The surface this binder covers, on a bacterial HTH AsnC-type domain-containing protein, consists of a β-strand, a helix beside it and a few neighbouring residues. The strand offers backbone hydrogen bonds, while the surrounding side chains form a hydrophobic patch bordered by charges.

Target sequence: MDTVDRKIIEILAEDARRSLTDIGAAVELSPSAVNERIRRLVANGVIRNFTLEVDHRALGLDVLAFVWVGLAPDADEAAFRAFMADHPAVAECHHVTGAWSYCVKVRMPSLGDLEPFLAELKRRRFLARSETVIALSTVRESLATTAPRA

Starting design, a 91-residue minibinder: GEEILHYEKEGDVTVLAVAKREDGKDIFEAFLKKGNKKKGEMYVSSDLNFYIRIVVHAEDDDDPIFRKAFKRFLKEADKRFKKLLEKLRKR

Modelled complex:
Amino acid sequence: MDTVDRKIIEILAEDARRSLTDIGAAVELSPSAVNERIRRLVANGVIRNFTLEVDHRALGLDVLAFVWVGLAPDADEAAFRAFMADHPAVAECHHVTGAWSYCVKVRMPSLGDLEPFLAELKRRRFLARSETVIALSTVRESLATTAPRA
Amino acid sequence: GEEILHYEKEGDVTVLAVAKREDGKDIFEAFLKKGNKKKGEMYVSSDLNFYIRIVVHAEDDDDPIFRKAFKRFLKEADKRFKKLLEKLRKR
Repeated sequence: MDTVDRKIIEILAEDARRSLTDIGAAVELSPSAVNERIRRLVANGVIRNFTLEVDHRALGLDVLAFVWVGLAPDADEAAFRAFMADHPAVAECHHVTGAWSYCVKVRMPSLGDLEPFLAELKRRRFLARSETVIALSTVRESLATTAPRA
Repeated sequence: GEEILHYEKEGDVTVLAVAKREDGKDIFEAFLKKGNKKKGEMYVSSDLNFYIRIVVHAEDDDDPIFRKAFKRFLKEADKRFKKLLEKLRKR
């Protein structure tokens, strides 16, 4: 990955709707050359996906919560990981170091929705213990970070 | 003083919610306990300090008394959380 590829990623991270022509002007390449570079970045997995950011309150998702999960000793961890990967309320799920097994970020309409979520984890025998804390506000959220040098 | 807004005890499961005035602040507190273990707690003050923590253990699943109390605790916590969100949005 070269300096031109880094600039293309930076431009797309700010606005993925930028045209190939606009990107090309910024990096001094033809639109077709930019397109070829983007295709290669996708094929190589450097660019994994194109998505959007939303106002979750506009979607009725007022609760952002972090569920710390201690796996039961006999839990099927592969099944747990699959469950979390496919669950529509789960925004993130990380295998973590420390006293817990996983940190799970969920978005839900209400705190009441935590009960069936936790109940399902217990029903599937994934949990030894969990602890849930609620976000009051978000200062910065997941963006493609291309961190400028110095 | 302190005012009890809700008290419910069945078996070893307790839900308690109180309102009080302390150091010039209006305070709401709520607790969900099973035996001596605190399973849920909530604190809200008029200066917008907010704390909510929920702890669940595997053995809690088989107690329908606990599940009922847990659902009620979450319902009341949600009301207070939504009011807090409204105040934060006006900033």

All structures and outcomes here are computed, and none has been checked by experiment.

In the starting model, the binder's fifth strand and the residue just after it pair with the target's backbone at Ala128, Ser130 and Thr132. The binder's second helix lies across the target's Leu111, Glu115 and Leu118 and reaches its Val63 and Ile134. Each trial alters the current lead, the best design so far, which at first is the starting design.

Trial 1 makes the change K71R, and computed scoring against the target places it level with the current lead. The binder's Lys71, in the second helix, rests against the target's Glu115. Arginine keeps that contact and adds a salt bridge, but exposed ion pairs compete with water and often gain little. Lysine stays.

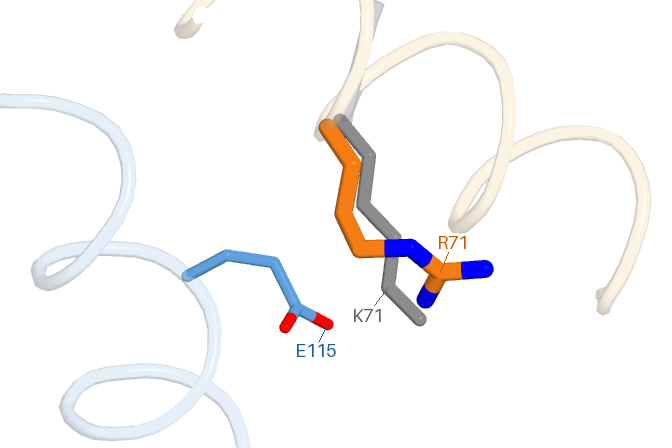
K71R beside the target's Glu115, with the old side chain in gray, the new one in orange and the target in blue. Each close-up shows one of several predicted models, with close polar atoms joined by dashes; the description keeps to bonds found in a majority of the models.

Trial 2 combines V55A and K71G, and predicted binding strength seems lower than for the current lead. The binder's Val55, on the pairing strand, normally touches the target's Glu131, as its Lys71 does Glu115. The variant cannot be placed reliably on the target. Lost packing or a helix loosened by glycine could be responsible, but the changes cannot be judged separately.

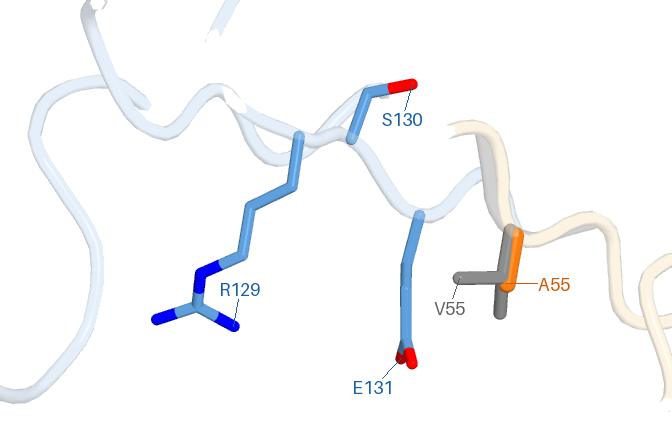
V55A near the target's Arg129, Ser130 and Glu131.

Carrying A77Y in trial 3, the design is predicted to bind far more weakly than the current lead. The binder's Ala77, in the second helix, only grazes the target's Leu111. No dependable complex emerges with tyrosine, so a lack of room for the ring is only an inference.

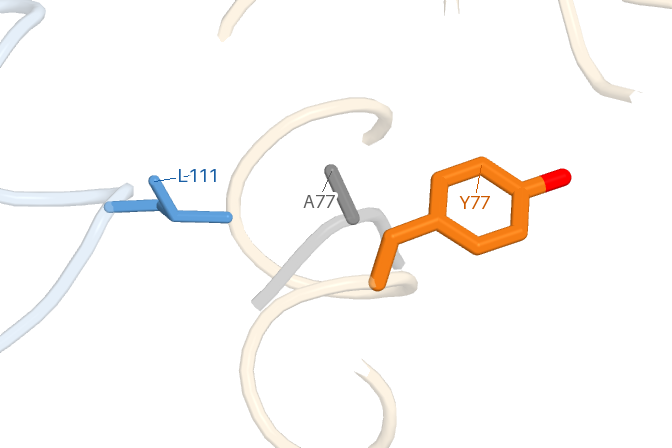
A77Y beside the target's Leu111.

Trial 4 pairs R67K with F81I, and the prediction places it far below the current lead. In the lead's second helix, Arg67 forms a salt bridge with the target's Glu115, and Phe81 sits against the target's Val63, Leu111 and Ile134. The variant's position is uncertain, and either shorter side chain might fall short of its partners.

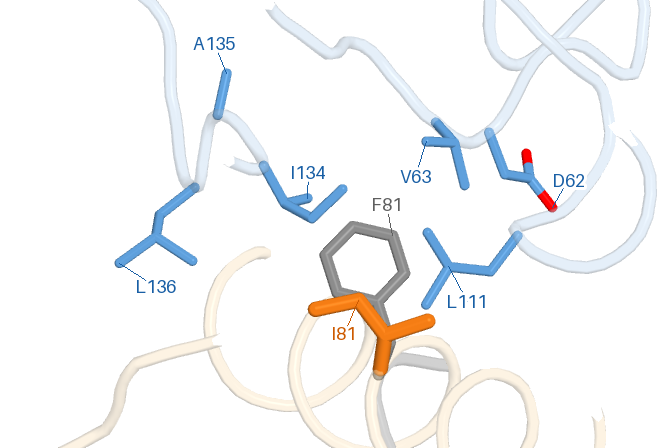
F81I among target residues including Val63, Leu111 and Ile134.

For F70Y, in trial 5, modelled binding seems weaker than for the current lead. The binder's Phe70 lies against Glu115 and Leu118 on the target's helix. Tyrosine adds only a hydroxyl, which may be costly to bury there, although there is no trustworthy structure to confirm this.

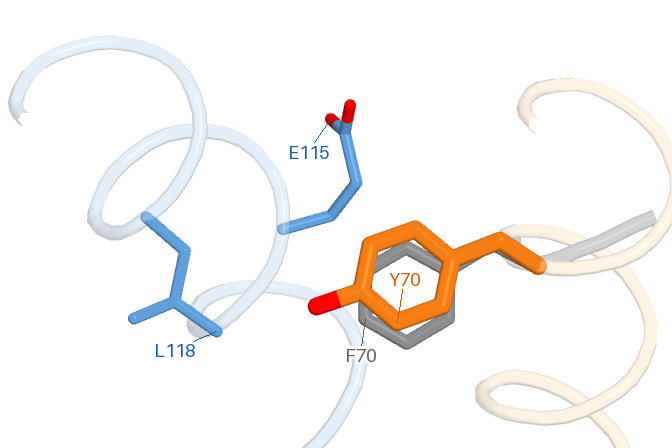
F70Y with the target's Glu115 and Leu118.

With D78G in trial 6, the binder is expected to be weaker than the current lead. Its Asp78 touches the target's Ser110 and Leu111 and hydrogen bonds to the backbone of Leu111, where the target's helix begins. Aspartate suits the free backbone NH groups at such a site. Glycine cannot supply that side-chain bond and may also loosen the binder's helix, though the variant's bound geometry is unresolved.

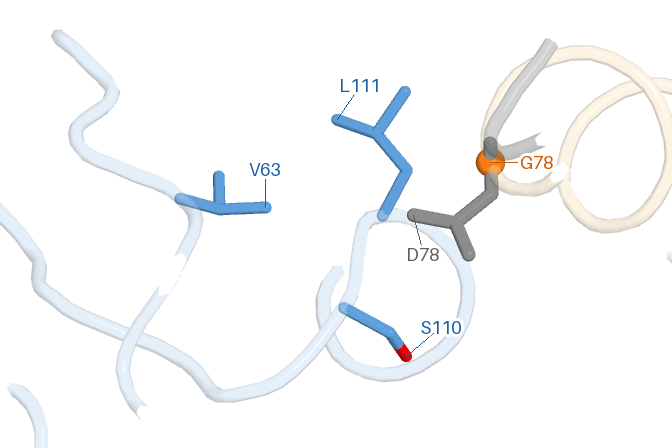
D78G with the target's Val63, Ser110 and Leu111.

Trial 7 makes F81I alone, and computed scoring puts it below the current lead. The variant has no reliable placement, but isoleucine plausibly cannot span the target's Val63, Leu111 and Ile134 as the ring does. The drop is smaller than in trial 4, suggesting that R67K adds a cost of its own there.

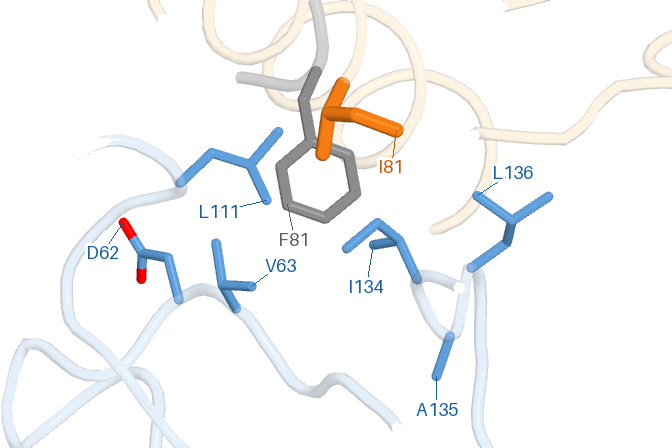
F81I facing the target's Val63, Leu111, Ile134 and their neighbours.

In trial 8, predicted binding strength for F50A seems far higher than for the current lead. The binder's Phe50, on the fifth strand, contacts Leu136 in a target loop. Alanine keeps this contact, and further along the strand the binder's Val56 gains one with the target's Leu118. These contacts hardly explain so large a gain, but removing the ring may let the strand settle more comfortably. F50A is carried forward.

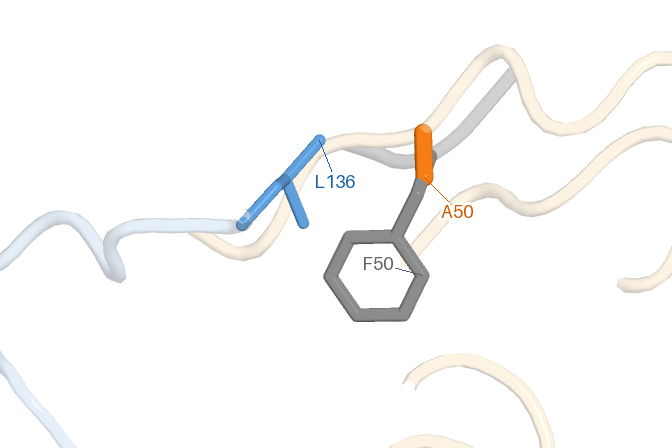
F50A next to the target's Leu136.

Carrying L74F in trial 9, the design is predicted to be a weaker binder than the current lead. The binder's Leu74, in the second helix, fits against the target's Leu111, Gly112 and Glu115. Phenylalanine trades Gly112 for Leu114, while the binder's Lys82 loses its packing and salt bridge with the target's Asp62. The larger side chain may be nudging the helix out of place.

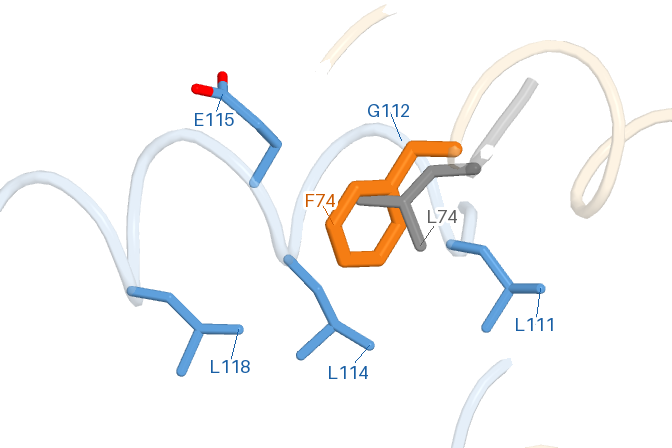
L74F against the target's Leu111, Gly112, Leu114, Glu115 and Leu118.

Trial 10 repeats A77Y, now alongside the binder's Ala50, and the prediction ranks it far below the current lead. Like alanine, tyrosine makes only glancing contact with the target's Leu111, so the contacts do not explain the loss. Similar results on two backgrounds suggest that the position has little tolerance for bulk.

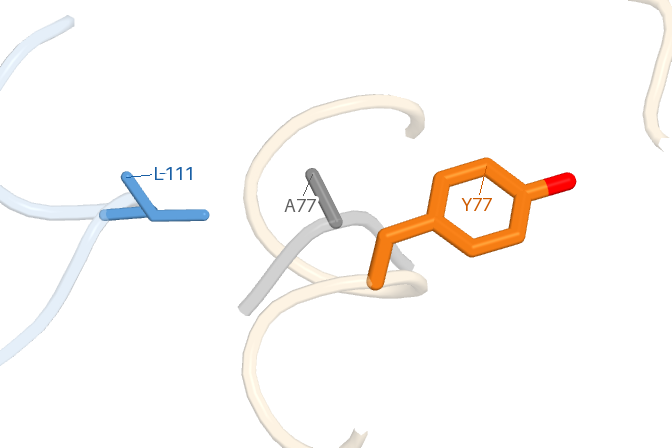
A77Y and the target's Leu111.

Trial 11 combines H57D and D60E, and computed binding seems stronger than for the current lead. The binder's His57, at the end of the fifth strand, brushes the target's Lys122, Ala128 and Arg129, whereas aspartate brushes only Ala128 and Arg129. In the binder's first helix, Asp60 skims the target's Lys122, and glutamate has no lasting target contact. The binder's Asp61 gains a backbone hydrogen bond to that lysine, although its Val56 leaves the target's Leu118 and its Lys82 loses the salt bridge to the target's Asp62. Extra negative charge near a positive patch may help, but neither change can take sole credit. Both are carried forward.

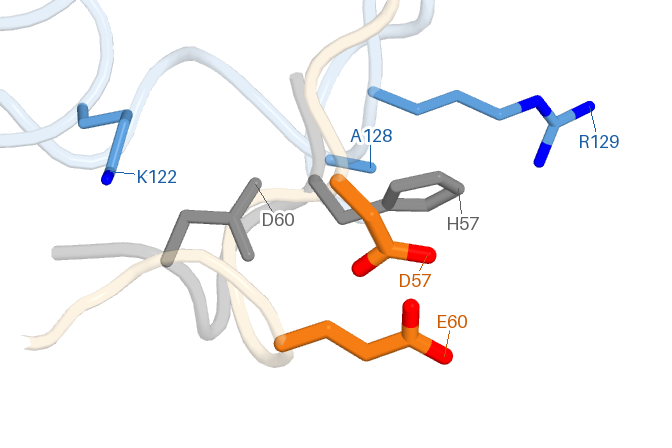
H57D and D60E near the target's Lys122, Ala128 and Arg129.

With A58I in trial 12, the design is expected to bind less well than the current lead. The binder's Ala58 touches the target's Ala128, and their backbones share a hydrogen bond. Isoleucine preserves both interactions and also reaches the target's Lys122 and Leu127, so lost contacts are not the explanation. A β-branched residue may sit awkwardly at the start of the binder's first helix.

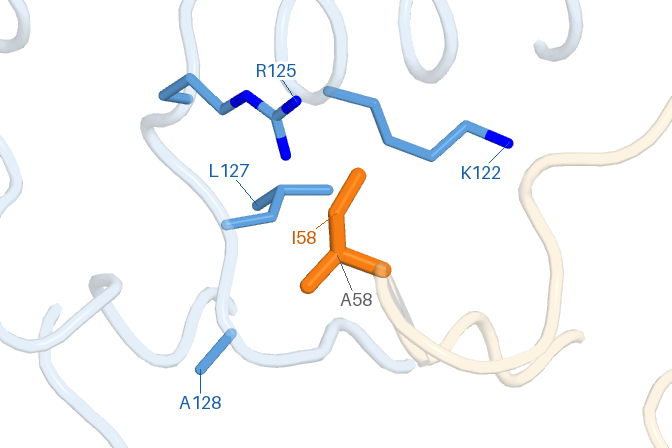
A58I with the target's Lys122, Arg125, Leu127 and Ala128.

Trial 13 returns to K71R, and computed scoring leaves it about even with the current lead. Arginine again adds a salt bridge to the target's Glu115, and the binder's Val56 picks up contact with the target's Lys122. As before, the extra ion pair brings no evident benefit, and the lead is unchanged.

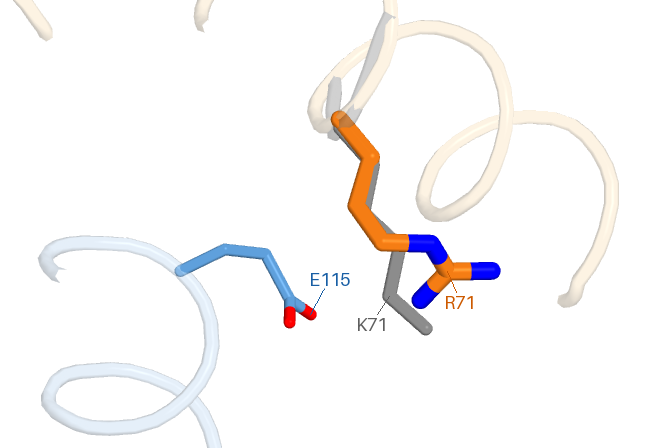
K71R next to the target's Glu115.

For V56L, in trial 14, predicted binding strength seems level with the current lead. The binder's Val56 pairs with the target's Ser130 through the backbone. Leucine keeps that hydrogen bond and extends to the target's Leu118. The backbone pairing may matter more here than the choice between these two hydrophobic side chains. Valine stays.

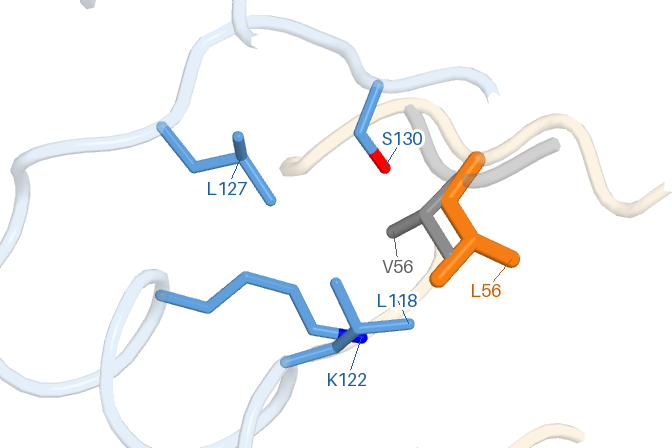
V56L among the target's Leu118, Lys122, Leu127 and Ser130.

Carrying L74V and F81I in trial 15, the binder is predicted to be far weaker than the current lead. Its Val74 keeps the target's Leu111 but loses Glu115, and its Ile81 keeps the target's Leu111 and Ile134 but loses Val63. The losses spread along the binder's helix: Arg67 gives up its salt bridge, Phe70 leaves the target's Leu118, and Asp78 leaves the target's Ser110. Together, the smaller, β-branched residues appear to unseat the helix.

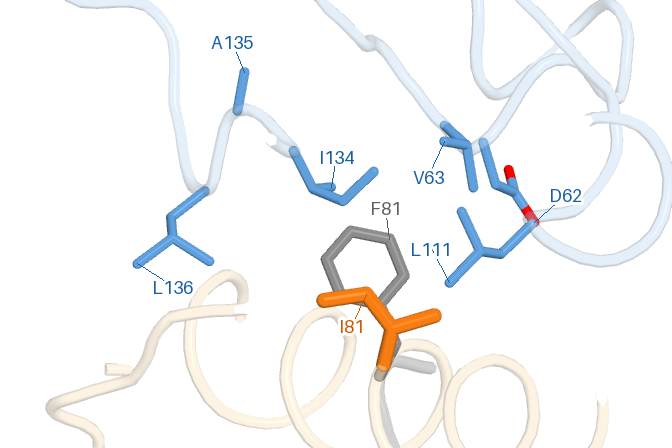
F81I with the target's Val63, Leu111, Ile134 and nearby residues.

Trial 16 makes D61L, and the prediction places it above the current lead. The binder's Asp61, in the first helix, has a backbone hydrogen bond to the target's Lys122. Leucine instead nestles against the target's Leu118 and Lys122. The binder's own Asp62 now forms a salt bridge with that lysine, and its Val56 gains further hydrogen bonding to the target's Ser130. Lysine has a hydrocarbon stem and a charged tip, so a leucine beside an aspartate plausibly satisfies both parts. D61L is carried forward.

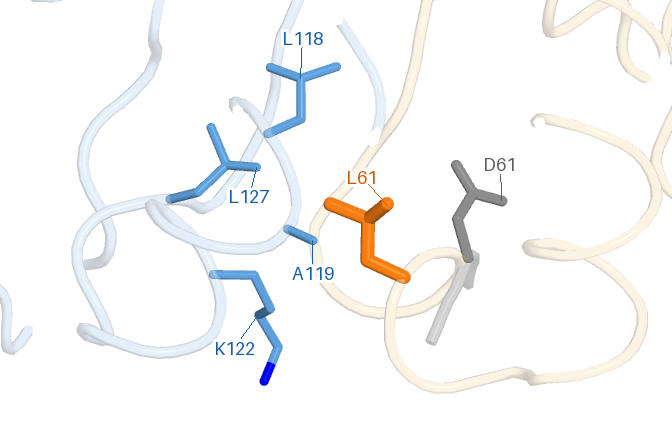
D61L near the target's Leu118, Ala119, Lys122 and Leu127, with the old binder laid onto the new pose.

Trial 17 joins R67K with F81T, and modelled binding strength seems lower than for the current lead. The binder's Lys67 scarcely reaches the target's Glu115, losing the salt bridge, and its Thr81 retains the target's Ile134 but not Val63 or Leu111. The binder's Ile54 and Val56 gain packing with the target's Leu114 and Leu118 respectively, and its Asp57 forms a salt bridge with the target's Arg129. These gains on the strand apparently cannot offset the losses on the helix.

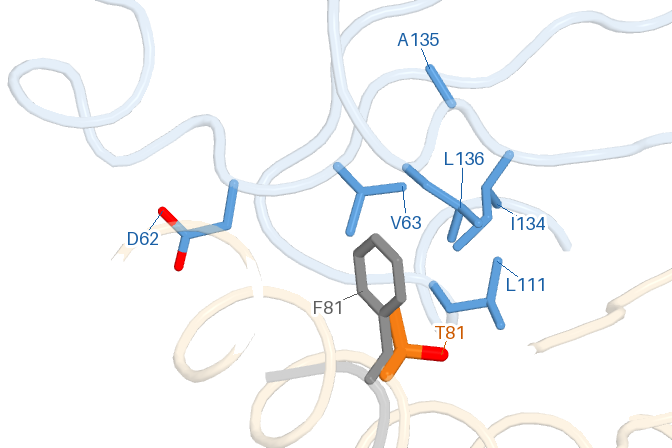
F81T opposite target residues including Val63, Leu111 and Ile134.

With F70H and D78L in trial 18, the design is expected to bind far more weakly than the current lead. The binder's more polar His70 keeps the target's Glu115 but loses Leu118. Its Leu78 still touches the target's Ser110 and Leu111 but cannot make aspartate's hydrogen bond. The strand gains the same contacts as in trial 17, while the binder's Val56 loses a hydrogen bond to the target's Ser130 and its Leu74 leaves the target's Gly112 and Glu115. Both changes plausibly mismatch their surroundings, though their shares of the loss are unknown.

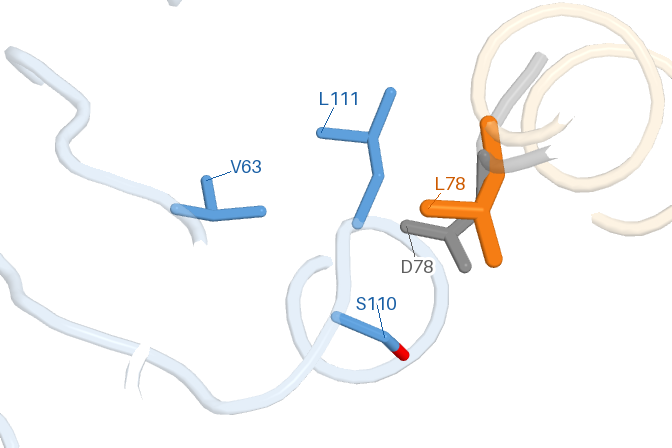
D78L beside the target's Val63, Ser110 and Leu111.

The best design overall is the lead from trial 16, which carries F50A, H57D, D60E and D61L. Its interface is modelled with confidence, and its predicted binding is far better than that of the starting design.

Final sequence: GEEILHYEKEGDVTVLAVAKREDGKDIFEAFLKKGNKKKGEMYVSSDLNAYIRIVVDAEELDDPIFRKAFKRFLKEADKRFKKLLEKLRKR

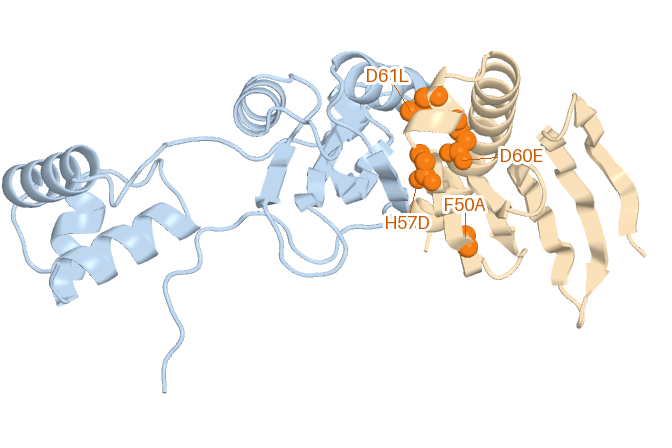
The whole final complex, with the target in pale blue, the binder in pale orange and the side chains that differ from the start as orange spheres.

Against this target, the predictions favor a binder that combines strand pairing with a closely fitted helix. The backbones of the binder's Ile54, Val56 and Ala58 pair with the target's Thr132, Ser130 and Ala128. Alanine is preferred to phenylalanine at binder position 50 and to isoleucine at 58, while 56 accepts valine or leucine. Near the target's Leu118, Lys122 and Arg129, the favored arrangement is leucine at binder position 61 with acidic neighbours.

On the binder's second helix, the predictions favor phenylalanine at 70 and 81 and leucine at 74 to cover the hydrophobic patch. They also favor aspartate at 78 for the backbone of the target's Leu111, and probably arginine at 67 for the target's Glu115. Lysine and arginine serve about equally at 71. The changes to avoid are bulky rings at 74 or 77, added polarity at 70, smaller side chains at 81 and loss of the hydrogen bond at 78. An added contact alone is no assurance of better predicted binding.